# Fitting a nanobody to ribonuclease P protein

An arginine in a surface loop stood out at the binding site on the ribonuclease P protein component from Candidatus Nealsonbacteria. The rest of the site combined hydrophobic helix and strand residues with lysines and glutamates. The binder was a nanobody of 117 residues.

Target sequence: MPKENRLSKEKDFERVFAGGKSFKEKKIVLKKAENNLDFSRFGFIVGKRVSLKAVERNRIKRKMRESAKTNNLKKGYDAVVIALPGIKEDEIENDMRMLFKKSRMFKNEENINSSN

Starting nanobody: QVQLVESGGGLVQSGDSLRLSCTASGRKVSFLAMGWYRQAPGKRRELVADITALGYTRYADSVKGRFTISRDNTKDTVYLQMNSLKPEDTAVYYCNAEALLSLEEYWGKGTQVTVSS

Predicted starting complex, target first:
Amino acid sequence: MPKENRLSKEKDFERVFAGGKSFKEKKIVLKKAENNLDFSRFGFIVGKRVSLKAVERNRIKRKMRESAKTNNLKKGYDAVVIALPGIKEDEIENDMRMLFKKSRMFKNEENINSSN
Amino acid sequence: QVQLVESGGGLVQSGDSLRLSCTASGRKVSFLAMGWYRQAPGKRRELVADITALGYTRYADSVKGRFTISRDNTKDTVYLQMNSLKPEDTAVYYCNAEALLSLEEYWGKGTQVTVSS
């Protein structure tokens, strides 16, 4: 994921967390809010309640980040993606796809179909 | 930087109820995952219940259906309602918090709960 598409400042996370709209798929939650930029930014959170092992948390975070293919996603949003306890690593890619569908984060159907 | 203060412990009879409170200072509860652990004499500290910053809850199997965790973000407080108490619930109960981004962890000093048969 390009650096410009990464949400990193604490106050930006807090803004999305306090005012963003929430969506859930199994053990993954997405909150999103408009950002008034020409691109979207993503932050990924995997807490110790998901795993006490940093290696496992980092692997889960990487899988979530890799599933966020910004080419296919709308511009102008900040999103925070949070893993819940009981998340299944082999399901992350599909669950993230369904989560982006539920949250209307995919570009319109016309753009997707035209890439056929 | 975050202080956690527990209250509400005490001595009760089997079948009674207690409500524990944990108040945080130094950071708003809305950006903390919080929970309750307990440690009985001679035993390891174990998770009782926790609640994410988003309000999703988790319970140990031994307390499901009897204990309820909740949060009041306006008072920076998390509660543990303990119903149908058993002698096996006798322990020191500790509040725990985890900061959302840094994952820094905080512990309270604990409050004693004693359940007599």

Computation, not experiment, underlies every structure and effect on binding described here. Numbering runs sequentially along each chain and follows no antibody scheme. Each variant carried one nanobody mutation and was compared with the current lead, the best design up to that point.

## 1. D to R at position 50

In the starting design, D50 of CDR2 lay against that loop arginine, target R49, and formed a salt bridge with it. The arginine variant's predicted affinity decreased sharply. No reliable pose emerged, so its contacts were unknown. Replacing an attractive charge pair with two positive charges was the probable cause, perhaps aggravated by the longer side chain.

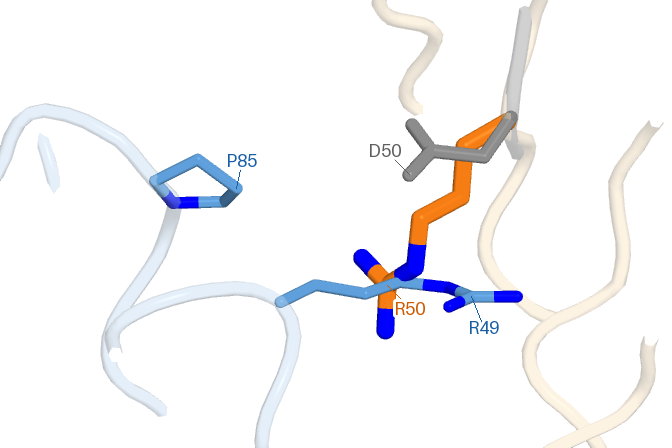
D to R at position 50, laid onto the earlier design's pose near R49 and P85, with the old side chain gray, the new one orange and target residues blue. The close-ups each come from a single predicted structure, whose polar contacts are dashed; a bond that most other predictions lack is treated as absent in the text.

## 2. T to I at position 52

T52 in CDR2 only grazed target L84. The predicted affinity class for isoleucine was improved, and this variant became the current lead. I52 packed against target R49 and P85, while its CDR2 neighbors traded several contacts. The larger, nonpolar side chain probably filled space beside the proline ring and the arginine's aliphatic stem.

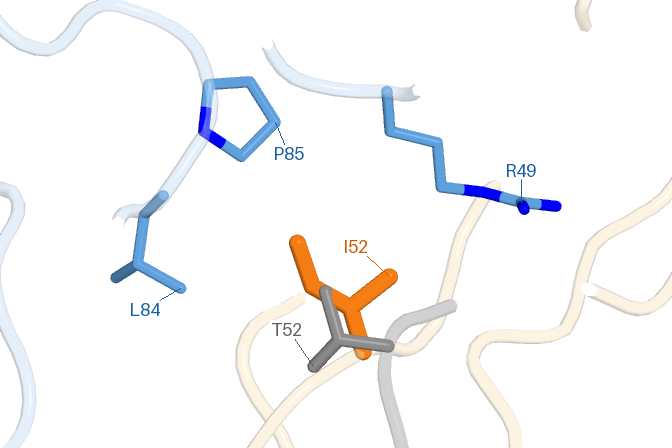
T to I at position 52, with target R49, L84 and P85.

## 3. E to I at position 98

E98 in CDR3 rested on target G47 and K48 and hydrogen-bonded to the K48 backbone. The predicted effect of isoleucine was weaker binding, and it was not kept. I98 touched target R49 instead, and nanobody L103 lost contact with target R57. Nonpolar packing apparently could not replace a hydrogen bond and a negative charge beside this basic loop.

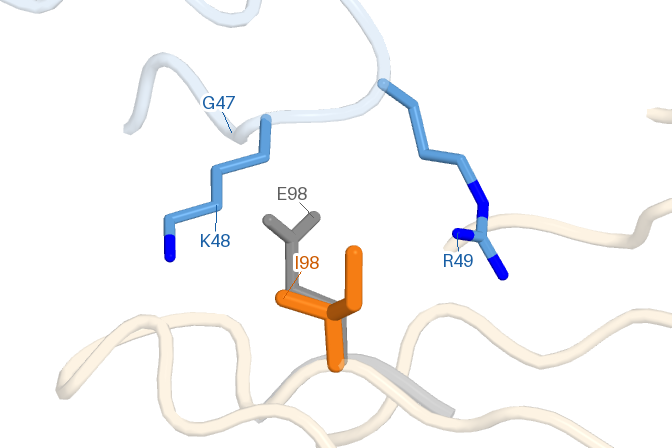
E to I at position 98, with target G47, K48 and R49.

## 4. L to Q at position 101

L101 in CDR3 contacted target E10, F13 and I45. The glutamine variant's predicted affinity was maintained, and the current lead stood. Q101 retained only F13 of those three but added a hydrogen bond to the backbone of target S8. The polar gain may have offset the lost packing.

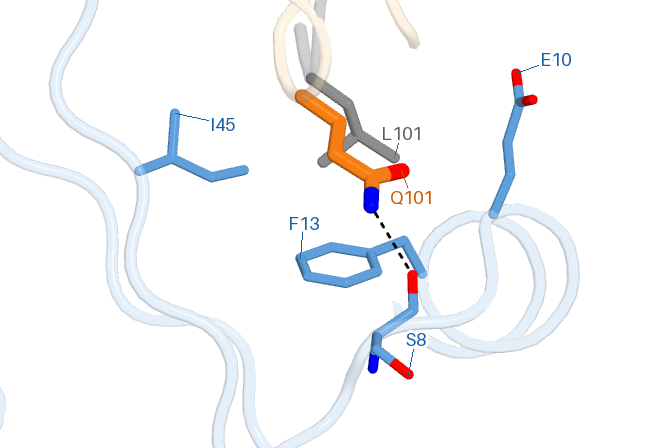
L to Q at position 101, with target S8, E10, F13 and I45.

## 5. G to N at position 35

G35, at the end of CDR1, had only marginal contact with target R49. The predicted affinity class for asparagine was compromised, so glycine stayed. N35 reached R49 no better, and nanobody E98 and L103 both lost contact with target G47. Adding a side chain here may have nudged CDR3 away from the target loop.

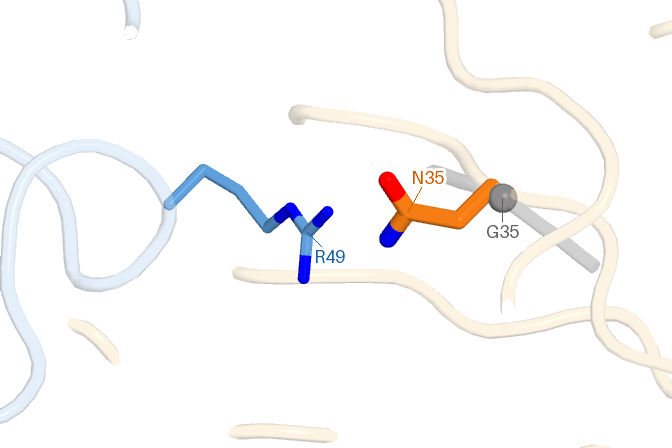
G to N at position 35, with target R49.

## 6. R to H at position 58

R58 in CDR2 packed against target P85, with its positive charge close to that of target R49. Histidine was expected to weaken binding and was not adopted. H58 kept the P85 contact without the charge clash, while nanobody Y56 exchanged a hydrogen bond to target K27 for contact with target V29. These changes did not clearly explain the decline, but relieving an apparent repulsion was evidently not enough.

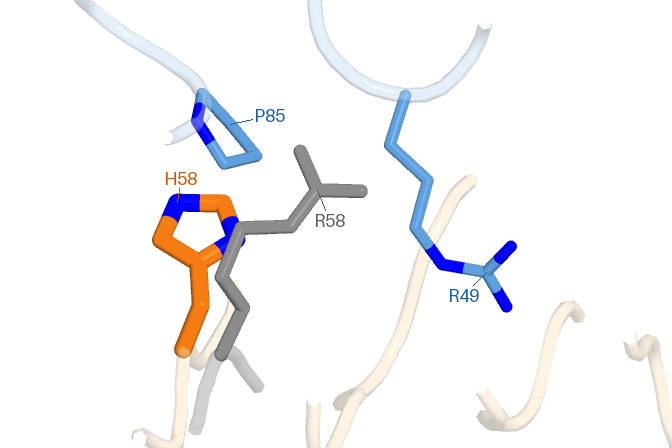
R to H at position 58, with target R49 and P85.

## 7. G to E at position 55

G55 in CDR2 had no lasting contact with the target. The glutamate variant's predicted affinity increased greatly, making it the current lead, with I52 retained. E55 hydrogen-bonded to target S22 and formed a salt bridge with target K31, probably anchoring CDR2 to the strands.

CDR1 also rearranged. Nanobody S30 met target E14, and L32 packed against target I45 and I82. Meanwhile, nanobody R27 lost its salt bridge to target E10, and F31 left target E14 and F17. The contributions of the new polar bonds and this rearrangement could not be separated.

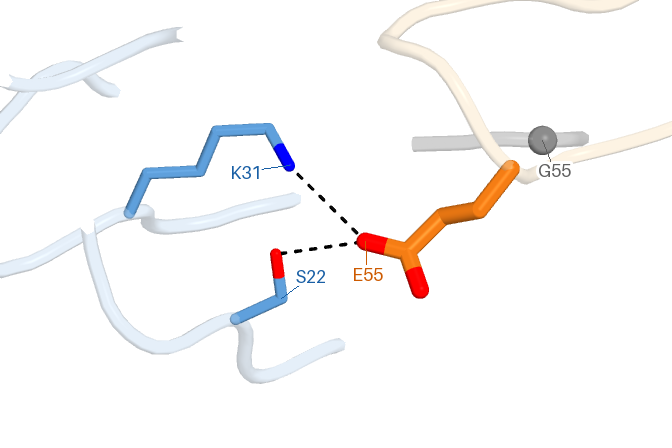
G to E at position 55, with target S22 and K31.

## 8. Y to W at position 56

Y56 in CDR2 lay across target K24, V29 and L84. The predicted affinity class for tryptophan was unaltered, and tyrosine was retained. W56 kept K24 and L84 but lost V29. Either aromatic ring seemed able to cover this surface, with no benefit from extra size.

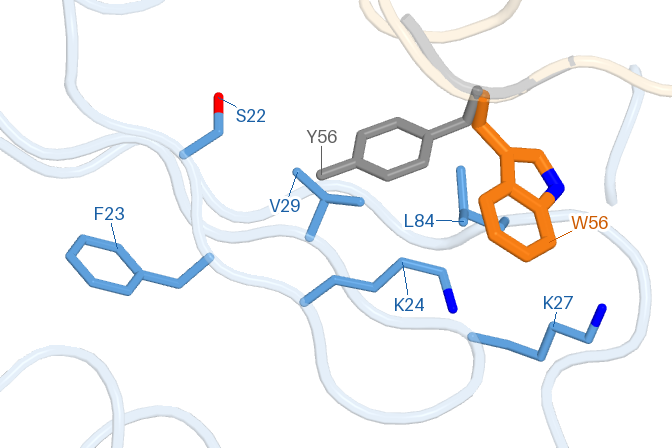
Y to W at position 56, with nearby target residues including K24, V29 and L84.

## 9. S to R at position 30

S30 in CDR1 touched target E14. With arginine, binding was expected to be neither stronger nor weaker, so serine remained. R30 contacted both target E14 and F17 but formed no salt bridge, and nanobody L100 lost target F13. One packing contact may simply have replaced another.

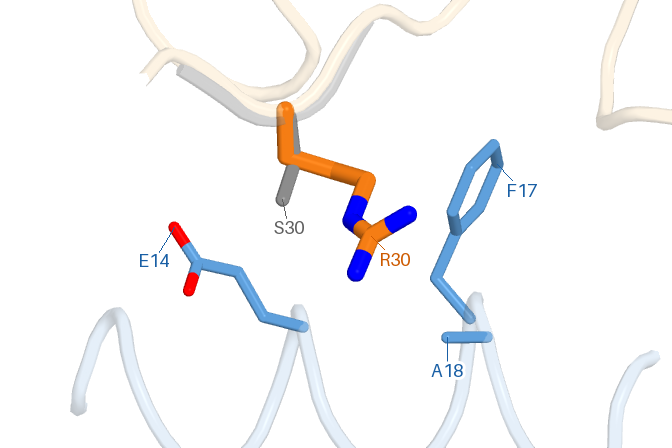
S to R at position 30, with target E14, F17 and A18.

## 10. L to R at position 101

In the current lead, L101 packed against target E10 and F13. The arginine variant's predicted affinity was maintained, and the mutation was not carried forward. R101 kept both contacts and added a salt bridge to E10 and a hydrogen bond to the target S8 backbone, while nanobody Y56 lost target L84. Leucine, glutamine and arginine all touched F13 and fared alike, suggesting a partly exposed position where polar bonds earned little over solvation by water.

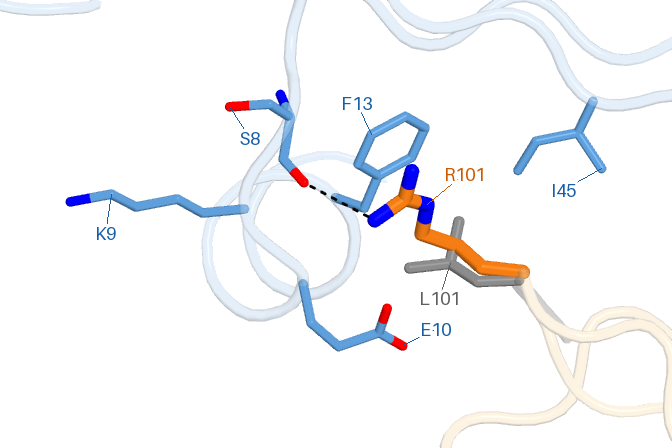
L to R at position 101, with nearby target residues including S8, E10 and F13.

## 11. D to P at position 50

Nanobody D50 still formed its salt bridge with target R49. The predicted affinity class for proline was severely compromised, and aspartate stayed. P50 made no persistent target contact, and CDR1 reverted to its earlier arrangement, with R27 and F31 engaged in place of S30 and L32. Like arginine, proline removed the negative charge facing R49, and it may also have distorted the backbone.

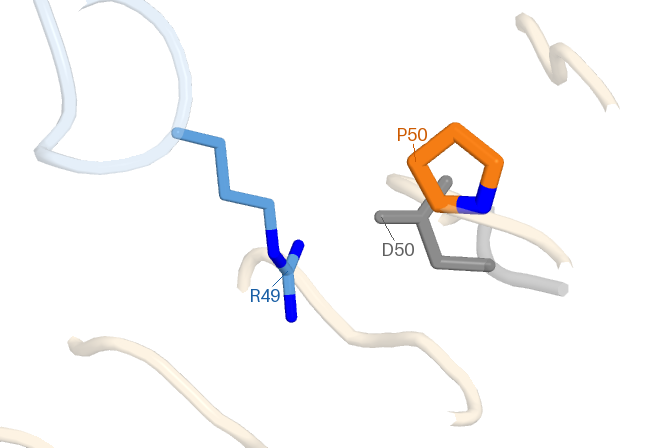
D to P at position 50, with target R49.

## 12. L to E at position 54

L54 in CDR2 packed against target F17. The predicted effect of glutamate was much weaker binding, and the variant was set aside. E54 formed a salt bridge with target K31 but lost F17, and CDR1 again reverted. Nanobody E55 already paired with that lysine, so a second, adjacent negative charge probably offered too little to pay for the lost packing.

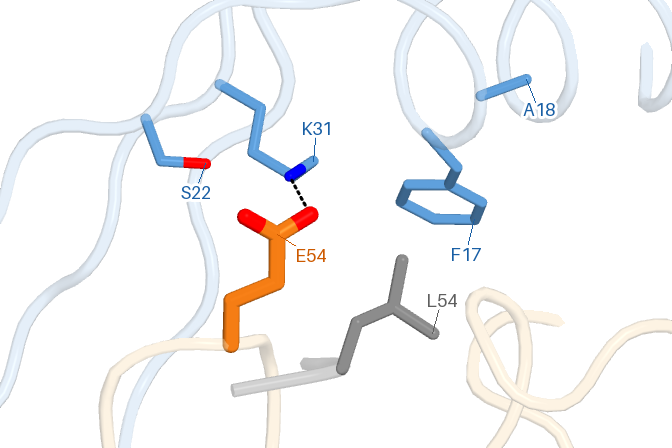
L to E at position 54, with target F17, A18, S22 and K31.

## 13. L to F at position 100

L100 in CDR3 nestled among target F13, E14, F17 and I45. The phenylalanine variant's predicted affinity decreased steeply, so leucine was kept. F100 contacted only F17 and I45, and CDR1 returned to its earlier contacts. The rigid ring probably fitted poorly in a hollow that suited a smaller, branched side chain.

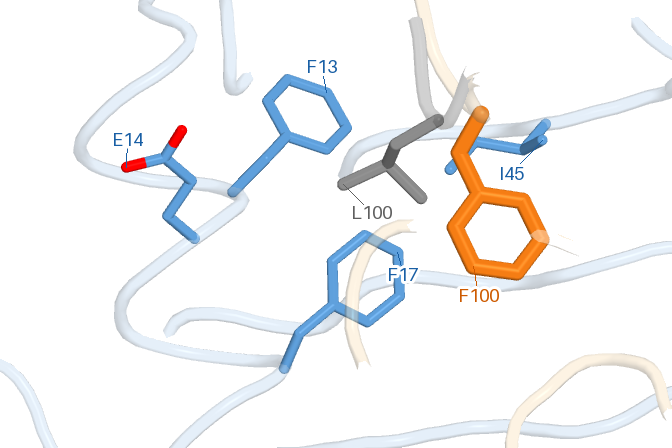
L to F at position 100, with target F13, E14, F17 and I45.

## 14. A to P at position 53

A53 in CDR2 hydrogen-bonded through its backbone to target K31. The predicted affinity class for proline was badly compromised, leaving the current lead in place. P53 had no stable target contact, and the same CDR1 reversion appeared. Proline's restricted backbone may have reshaped the turn that presented L54 and E55.

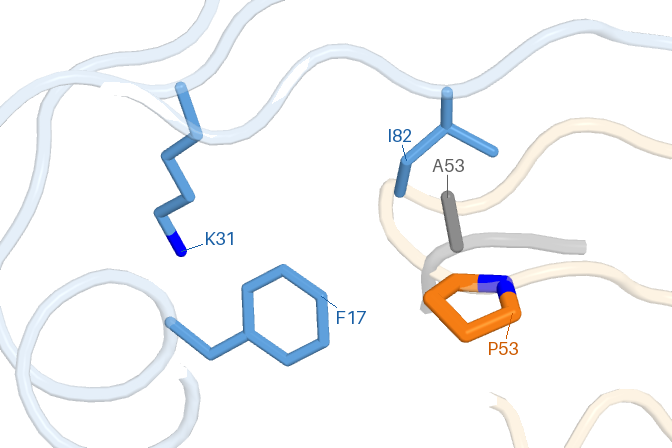
A to P at position 53, with target F17, K31 and I82.

## 15. N to M at position 96

N96, at the base of CDR3, hydrogen-bonded to target R49. Methionine was expected to leave binding about the same and was not adopted. M96 packed against R49, which lost its salt bridge to nanobody D50 but gained one to E105 and a hydrogen bond to Y37. The arginine thus seemed able to change partners, provided it still found a negative charge.

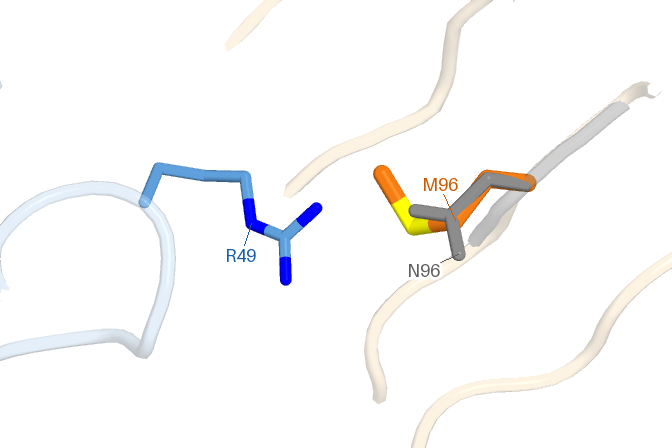
N to M at position 96, with target R49.

## 16. L to Q at position 54

Nanobody L54 again began in contact with target F17. The glutamine variant's predicted affinity was maintained, and leucine remained. Q54 preserved the F17 contact and hydrogen-bonded to target K31. Since glutamine and glutamate are nearly the same size, their contrasting results suggested that this position tolerated polarity but not negative charge.

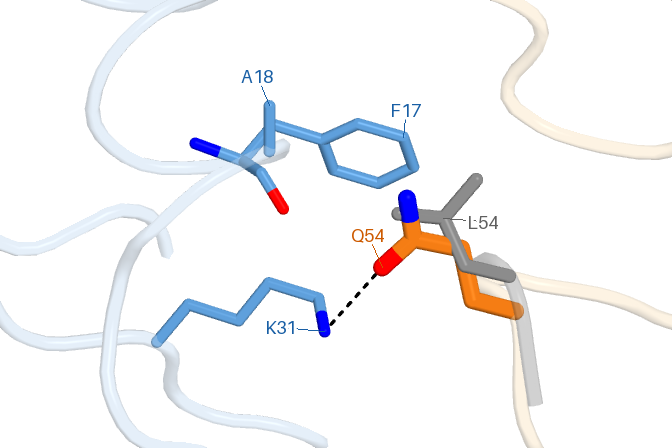
L to Q at position 54, with target F17, A18 and K31.

## The final design

The best design carried two CDR2 mutations, T to I at position 52 and G to E at position 55. Its interface was modelled with confidence, and its predicted binding was far stronger than that of the starting nanobody.

Final nanobody: QVQLVESGGGLVQSGDSLRLSCTASGRKVSFLAMGWYRQAPGKRRELVADIIALEYTRYADSVKGRFTISRDNTKDTVYLQMNSLKPEDTAVYYCNAEALLSLEEYWGKGTQVTVSS

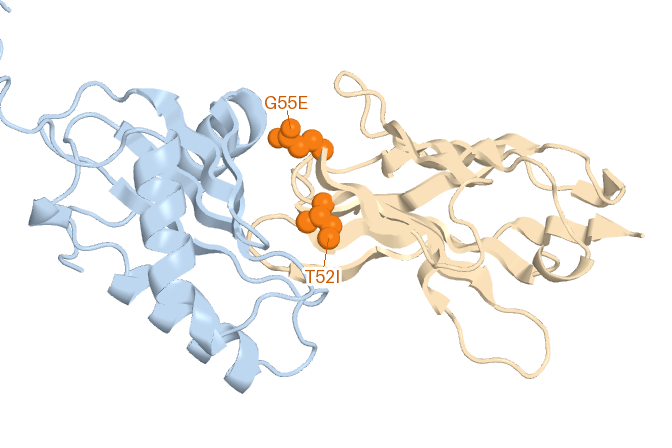
The final complex, with the target pale blue, the nanobody pale orange and the side chains that differ from the start shown as orange spheres.

## What the predictions favored

Around the target's basic loop, the predictions favored acidic partners. Nanobody D50 and E98 both paired with R49 in the final model, and E98 also bonded to the K48 backbone. Hydrophobic I52 covered the adjoining surface of R49, L84 and P85.

On the target's strands, they favored glutamate at nanobody position 55, facing S22 and K31, with an aromatic at 56 and an uncharged residue at 54 against target F17. The hydrophobic hollow by target F13, F17 and I45 suited leucine at position 100. Nanobody positions 30, 96 and 101 tolerated the substitutions tried without predicted gain.

The changes to avoid were arginine or proline at 50, proline at 53, glutamate at 54 and phenylalanine at 100, all predicted to weaken binding greatly. Asparagine at 35, histidine at 58 and isoleucine at 98 carried smaller but clear predicted penalties.